Tuning an antibody Fv against a stress-response A/B barrel protein

The target is a stress-response A/B barrel domain-containing protein from leotiomyceta: MTVVHIVLFKFRPDVDESHRKTFVKELKALKSLSCVKDQRLVVGGPSITDPIERSKGYQIALLSFHQDPAALAEYQASSEHHRQVTV

The starting Fv, with its heavy chain (HC) and light chain (LC) each numbered sequentially, is: VH: EVQLVESGGVLVKPGGSLKLSCAASGFTFDFYWMSWVRQTPEKRLEWVATINSDGSKTYYTDDVKGRFTVSRDNARNNLFLQMSHLRSEDTGIYYCSRNTLLGSFAFWGRGTTLTVSS VL: DIQMTQSPTSLSVSVGETVTITCRISENKRLLVAWYQQKEGKSPQLLVYANDLQADGVPSRFSGSGSGTQYSLKINSLQSEDFGNYYCQHDRHSLSTFGGGTKVEIK

Predicted complex (target, then binder):
Amino acid sequence: MTVVHIVLFKFRPDVDESHRKTFVKELKALKSLSCVKDQRLVVGGPSITDPIERSKGYQIALLSFHQDPAALAEYQASSEHHRQVTV
Amino acid sequence: EVQLVESGGVLVKPGGSLKLSCAASGFTFDFYWMSWVRQTPEKRLEWVATINSDGSKTYYTDDVKGRFTVSRDNARNNLFLQMSHLRSEDTGIYYCSRNTLLGSFAFWGRGTTLTVSS
Amino acid sequence: DIQMTQSPTSLSVSVGETVTITCRISENKRLLVAWYQQKEGKSPQLLVYANDLQADGVPSRFSGSGSGTQYSLKINSLQSEDFGNYYCQHDRHSLSTFGGGTKVEIK
Repeated sequence: MTVVHIVLFKFRPDVDESHRKTFVKELKALKSLSCVKDQRLVVGGPSITDPIERSKGYQIALLSFHQDPAALAEYQASSEHHRQVTV
Repeated sequence: EVQLVESGGVLVKPGGSLKLSCAASGFTFDFYWMSWVRQTPEKRLEWVATINSDGSKTYYTDDVKGRFTVSRDNARNNLFLQMSHLRSEDTGIYYCSRNTLLGSFAFWGRGTTLTVSS
Repeated sequence: DIQMTQSPTSLSVSVGETVTITCRISENKRLLVAWYQQKEGKSPQLLVYANDLQADGVPSRFSGSGSGTQYSLKINSLQSEDFGNYYCQHDRHSLSTFGGGTKVEIK
């Protein structure tokens, strides 16, 4: 049974635009991991919600598909680094 | 400008202990996972240890488990490697590095040289 | 236990030649591979990561590719400053492994 994984990200206030772009570029590269089913991983953003408080300040969304819960667990272990610049 | 400056490498006898330090500047230190990578005299690169942003998780190559401890002081922008039970195979240049989101080593310090010899 | 086998161990080449260095891994999985350059007496520098993403400030003559068990770094029109050692690396579950290295020398 395919598992759908959804993550919302909010950058720390002192993260500049260059770092935000690098974060998004690196998130998109996670689609290449074998634990991502059919390379289905999408990164959306920046948020167009106005005012941003309507979505609790979240700016970036990730959607990924995994073969089963074990594949999701492997993905989460491989992607822990993404917490470097977010709250 | 990102700067990483390692220190503490010296000559130590087998079985000895030593603590390496890495001073970080030019970036927000507590955003990033940090690593130690060593280079043998034969020029091989060997990953040693990694620590996450708040220090709550640590990872080690098998050769050093139980002997080495990685730690960080986010208030002072320092990364540390406490080493014990040193062996001749631990001889090399020890680099401090900042990880990318994907586990690669984007920035490297100048290195500090450890020699373990009688 | 993912092993990385890097080849060739050394290359003797002239300025302007195109060079390919290969890193083979022991499991047939899609992995994210990085490539590093180390010039004599200097620290390693990241060239390419996530198989084909250029690190900042790296010349376009360096490119990465690969999938499955085989990953490559290509140096188009090698320059005199490109001589040195090259290493592949991957990270899986926060455990990292390097290839054995390739020495690139002037012919």

All structures and outcomes here are computed predictions, untested by experiment.

Does HC Y32R + LC R30Y + LC L53N weaken or strengthen predicted binding? It weakens it. HC Arg32 forms a salt bridge with target Glu26, but HC Leu102 and LC Tyr49 lose their contacts with that glutamate. Replacing LC Arg30 also removes hydrogen bonds to the target backbone at Ser32 and Ser34. The new charge pair apparently cannot cover these losses.

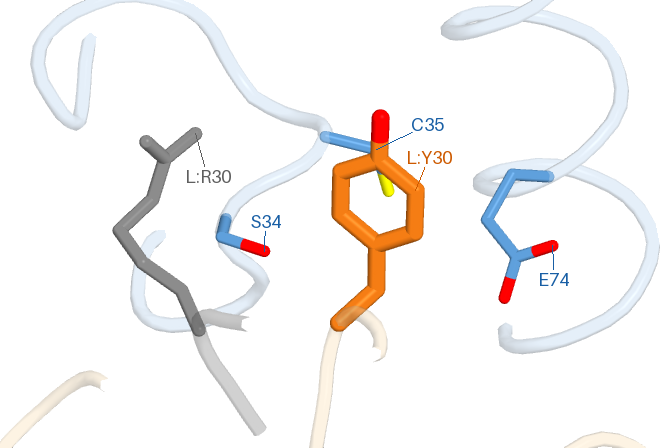
LC R30Y, with the old side chain gray, the new one orange, and target Ser34, Cys35 and Glu74 blue. These views use one predicted model apiece and draw its polar contacts as dashes; the discussion ignores those that don't recur across predictions.

After HC S104A + LC K29I + LC S94H, does predicted binding go down? No, it stays about level. LC His94 adds hydrogen bonds to target Glu80 and the Ala77 backbone, while HC Tyr59 loses its own bond to Glu80, so gains and losses may cancel.

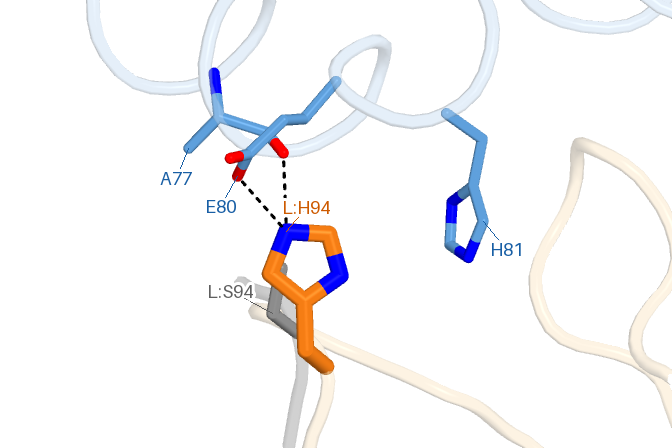
LC S94H beside target Ala77, Glu80 and His81.

Would HC L101D + HC L102Y be expected to bind better or worse than the incumbent, still the starting design? Far worse, and no reliable complex emerges. The leucines rested against target Phe23, Glu26, Leu27 and Leu30. Aspartate probably suits neither that greasy surface nor its negative glutamate, though the larger tyrosine may share the blame.

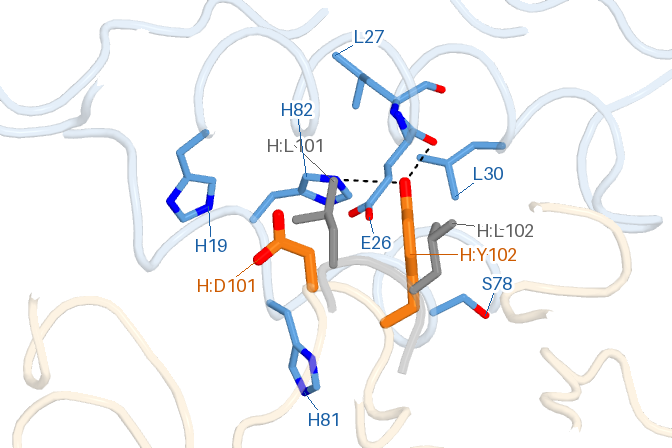
HC L101D + HC L102Y with target Glu26, Leu27, Leu30 and His81.

What is the predicted outcome of HC Y32K + HC S53N? No meaningful shift. Old and new residues alike only graze the target, which may explain the tolerance.

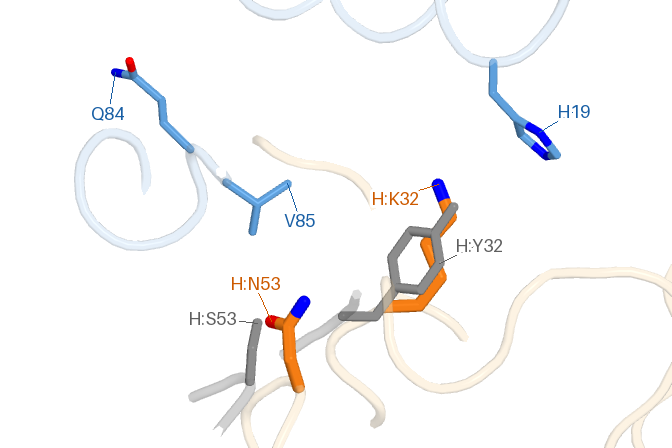
HC Y32K + HC S53N near target His19, Gln84 and Val85.

Does HC Y32T + HC Y59D + LC L53K + LC H93T weaken or strengthen modelled binding? It weakens it greatly, leaving the binder's placement uncertain. HC Tyr59 bonded to target Glu80 and LC Leu53 lay against target Lys25, so both replacements could bring like charges together.

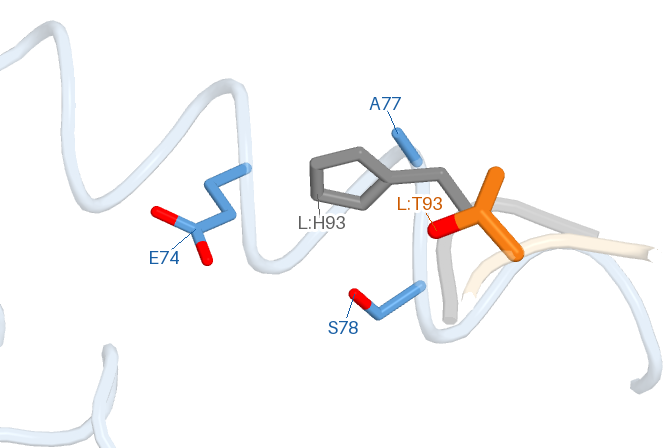
LC H93T with target Glu74, Ala77 and Ser78.

After HC Y32F + LC S94I, does computed binding fall? No, it holds roughly steady. The binder shifts, with HC Phe32 settling against target His19 and LC Ile94 against target Ser79. These contacts may offset HC Trp33 leaving target Glu80, His81 and Gln84.

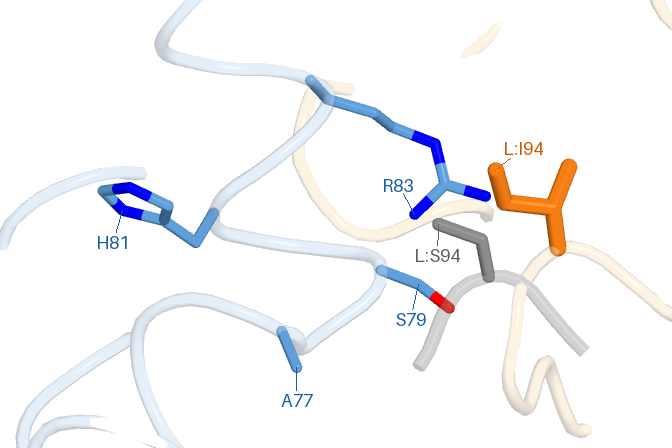
LC S94I near target Ala77, Ser79 and His81.

Would HC Y32Q + HC K57G + HC T100I be predicted to bind better or worse than the incumbent? Much worse, with no dependable structure to inspect. Glycine cannot keep the salt bridge from HC Lys57 to target Glu80, a plausible cost that this round does not isolate.

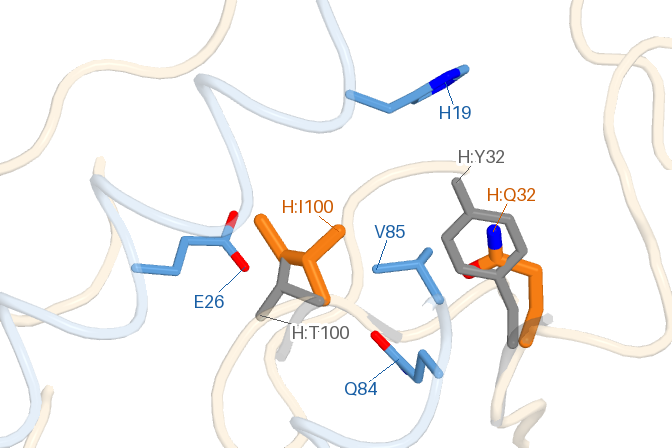
HC Y32Q + HC T100I, overlaid on the earlier pose, with target His19, Glu26 and Gln84.

What does HC W33T + HC T100R + HC L101H + LC L53Y do to predicted binding? It brings a large reduction, and the complex cannot be placed with confidence. HC Trp33 and HC Leu101 both pressed against target His81 and its neighbours, and their more polar replacements probably cover that surface poorly.

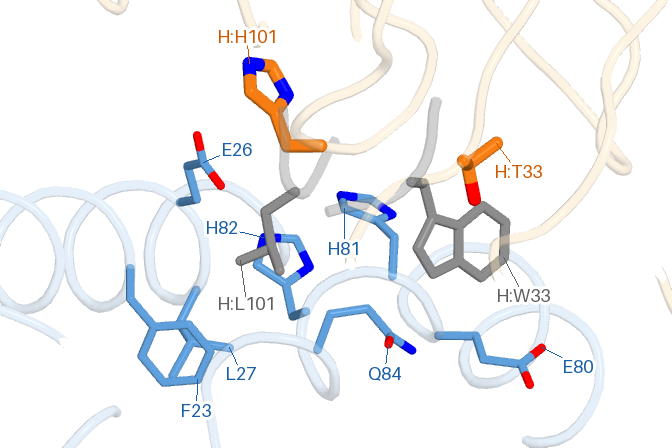
HC L101H + HC W33T with target Phe23, Glu26, His81 and Gln84.

Does HC F31Q + HC N99Q + LC H93Y + LC S94H weaken or strengthen predicted binding? It strengthens it, and this variant becomes the incumbent. Where phenylalanine offered only packing, HC Gln31 hydrogen-bonds to target Asp14 and His19. HC Gln99, longer than asparagine, bonds to target His81, and LC Tyr93 keeps the contacts with target Glu74 and Ala77. LC His94 repeats the bonds that came with no net gain in round two, so it may not suffice alone.

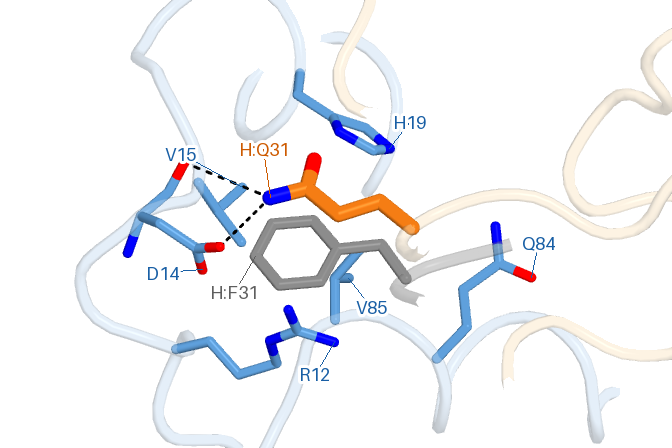
HC F31Q among target Arg12, Asp14, Val15 and His19.

After HC Y32D + HC W33L + HC L102V + LC R30N, does modelled binding go down? Yes, steeply. Hydrogen bonds vanish between HC Tyr32 and target His19, HC Trp33 and target Gln84, and LC Arg30 and target Ser32. The smaller replacements seem to loosen several parts of the interface at once.

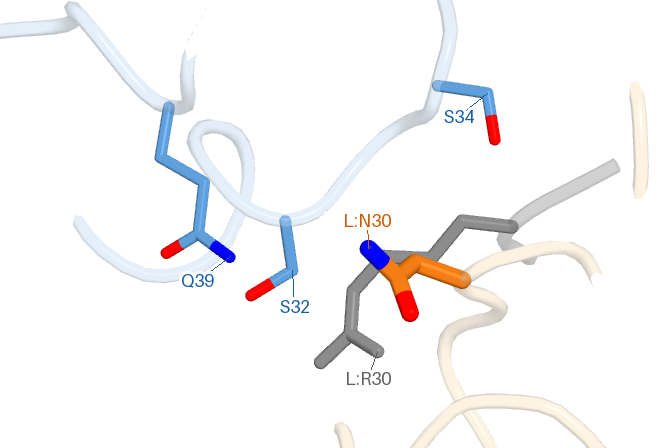
LC R30N beside target Ser32, Ser34 and Gln39.

Would HC A106E + LC K29I be expected to bind better or worse than the incumbent? Better, and both mutations are kept. The contacts do not readily explain why. HC Glu106, like the alanine, has no lasting target contact, and LC Ile29 gives up a salt bridge to target Glu74, although LC Arg30 gains a backbone hydrogen bond to target Ser34.

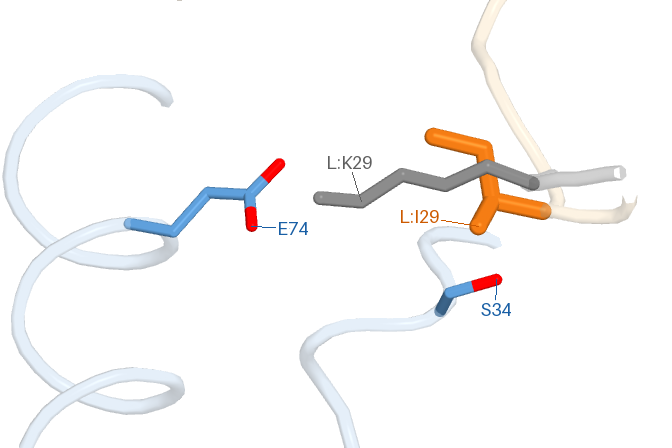
LC K29I with target Ser34 and Glu74.

What is the computed outcome of HC Y32F + HC S53W + HC L101P + HC L102V? A large reduction. HC Pro101 loses contact with target Phe23 and the backbone hydrogen bond to target Glu26, consistent with proline having no amide hydrogen to donate. The shorter HC Val102 only brushes target Glu26 and Leu30.

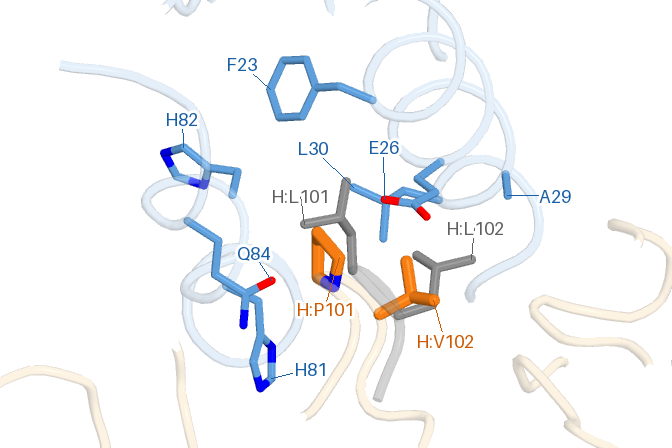
HC L101P + HC L102V with target Phe23, Glu26, Leu30 and His81.

Does HC D30N + HC Q31N + HC L101S + LC H94S weaken or strengthen predicted binding? It weakens it sharply. HC Ser101 bonds to target Glu26 but lacks leucine's packing against target Phe23, His81 and His82. The salt bridge from HC Asp30 to target Arg12 and the bonds of LC His94 also disappear, so the cost is probably shared.

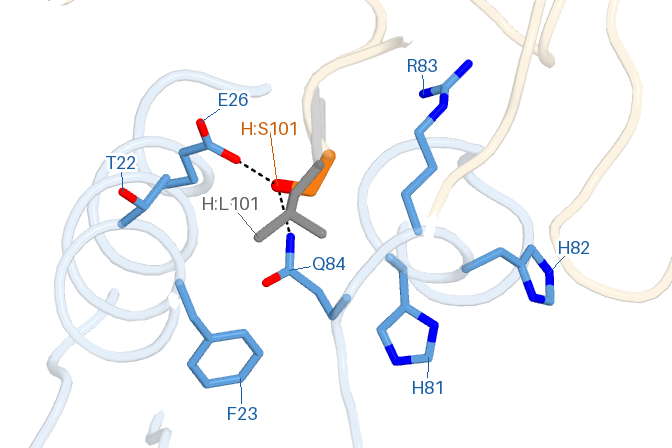
HC L101S with target Phe23, Glu26, His81 and His82.

After HC D30Y + HC L101F + LC I29T, does predicted binding go down? No, it goes up instead, giving a new incumbent. HC Phe101 keeps leucine's partners and also reaches target His19, Thr22 and Val85, suggesting a better-filled pocket. HC Tyr30 sacrifices the salt bridge to target Arg12 but replaces a like-charge encounter with target Asp14 by a hydrogen bond. LC Thr29 bonds to target Ser34, which isoleucine only skimmed. Any of the three may contribute.

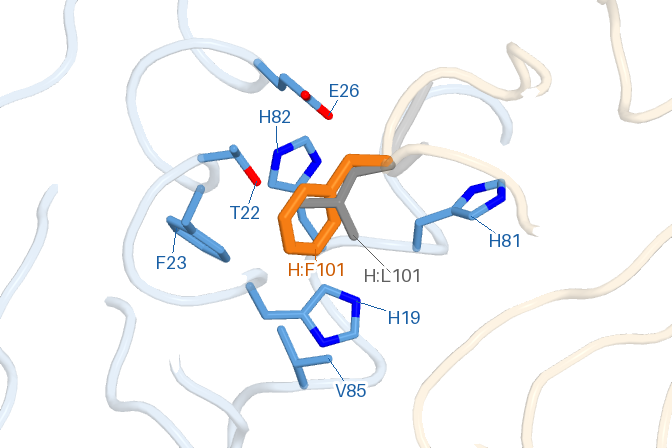
HC L101F among target His19, Thr22, Phe23, His81 and Val85.

Would HC Y32R + HC F101Y + LC L31I + LC R92H be predicted to bind better or worse than the incumbent? Far worse. HC Arg32 loses tyrosine's hold on target Asp16, and LC His92 loses arginine's salt bridge to target Glu74. HC Tyr101 retains most of the ring's contacts and bonds to target His19, so the damage may lie elsewhere, though burying a hydroxyl can be costly.

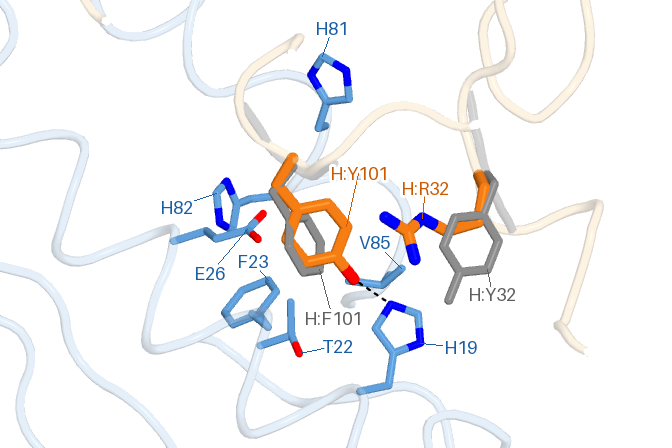
HC F101Y + HC Y32R with target His19, Phe23, Glu26 and His81.

The best design overall comes from round fourteen and is predicted to bind far better than the start. It carries HC D30Y + F31Q + N99Q + L101F + A106E and LC K29T + H93Y + S94H: VH: EVQLVESGGVLVKPGGSLKLSCAASGFTFYQYWMSWVRQTPEKRLEWVATINSDGSKTYYTDDVKGRFTVSRDNARNNLFLQMSHLRSEDTGIYYCSRQTFLGSFEFWGRGTTLTVSS VL: DIQMTQSPTSLSVSVGETVTITCRISENTRLLVAWYQQKEGKSPQLLVYANDLQADGVPSRFSGSGSGTQYSLKINSLQSEDFGNYYCQHDRYHLSTFGGGTKVEIK

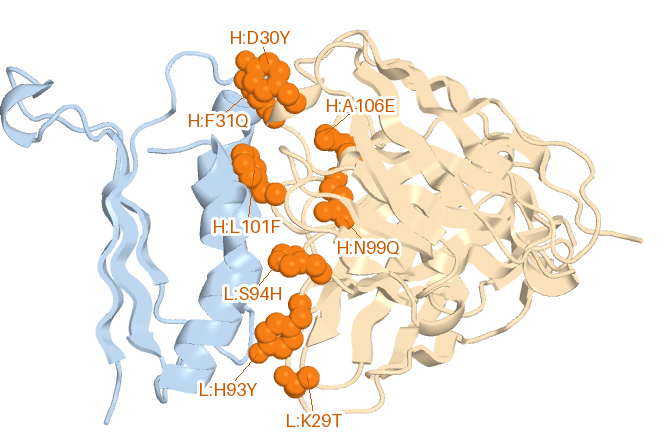
The final complex, with the target pale blue, the binder pale orange and side chains changed from the start as orange spheres.

For this target, the predictions favor a hydrophobic centre: HC Phe101 between target Phe23 and His81, HC Leu102 against target Leu30, and HC Trp33 over target Glu80, His81 and Gln84. Around it, they favor hydrogen-bonding side chains, with HC Tyr30, Gln31 and Tyr32 along the target's Asp14 to Asp16 loop, HC Gln99 and LC His94 at target His81 and Glu80, and LC Thr29 and Arg30 near target Ser34. They also favor keeping the positive HC Lys57 and LC Arg92 opposite target Glu80 and Glu74.

They disfavor polar residues or proline at HC position 101, a smaller side chain in place of HC Trp33 or Leu102, and like charges facing each other. Because every round combines mutations, each of these preferences remains an inference.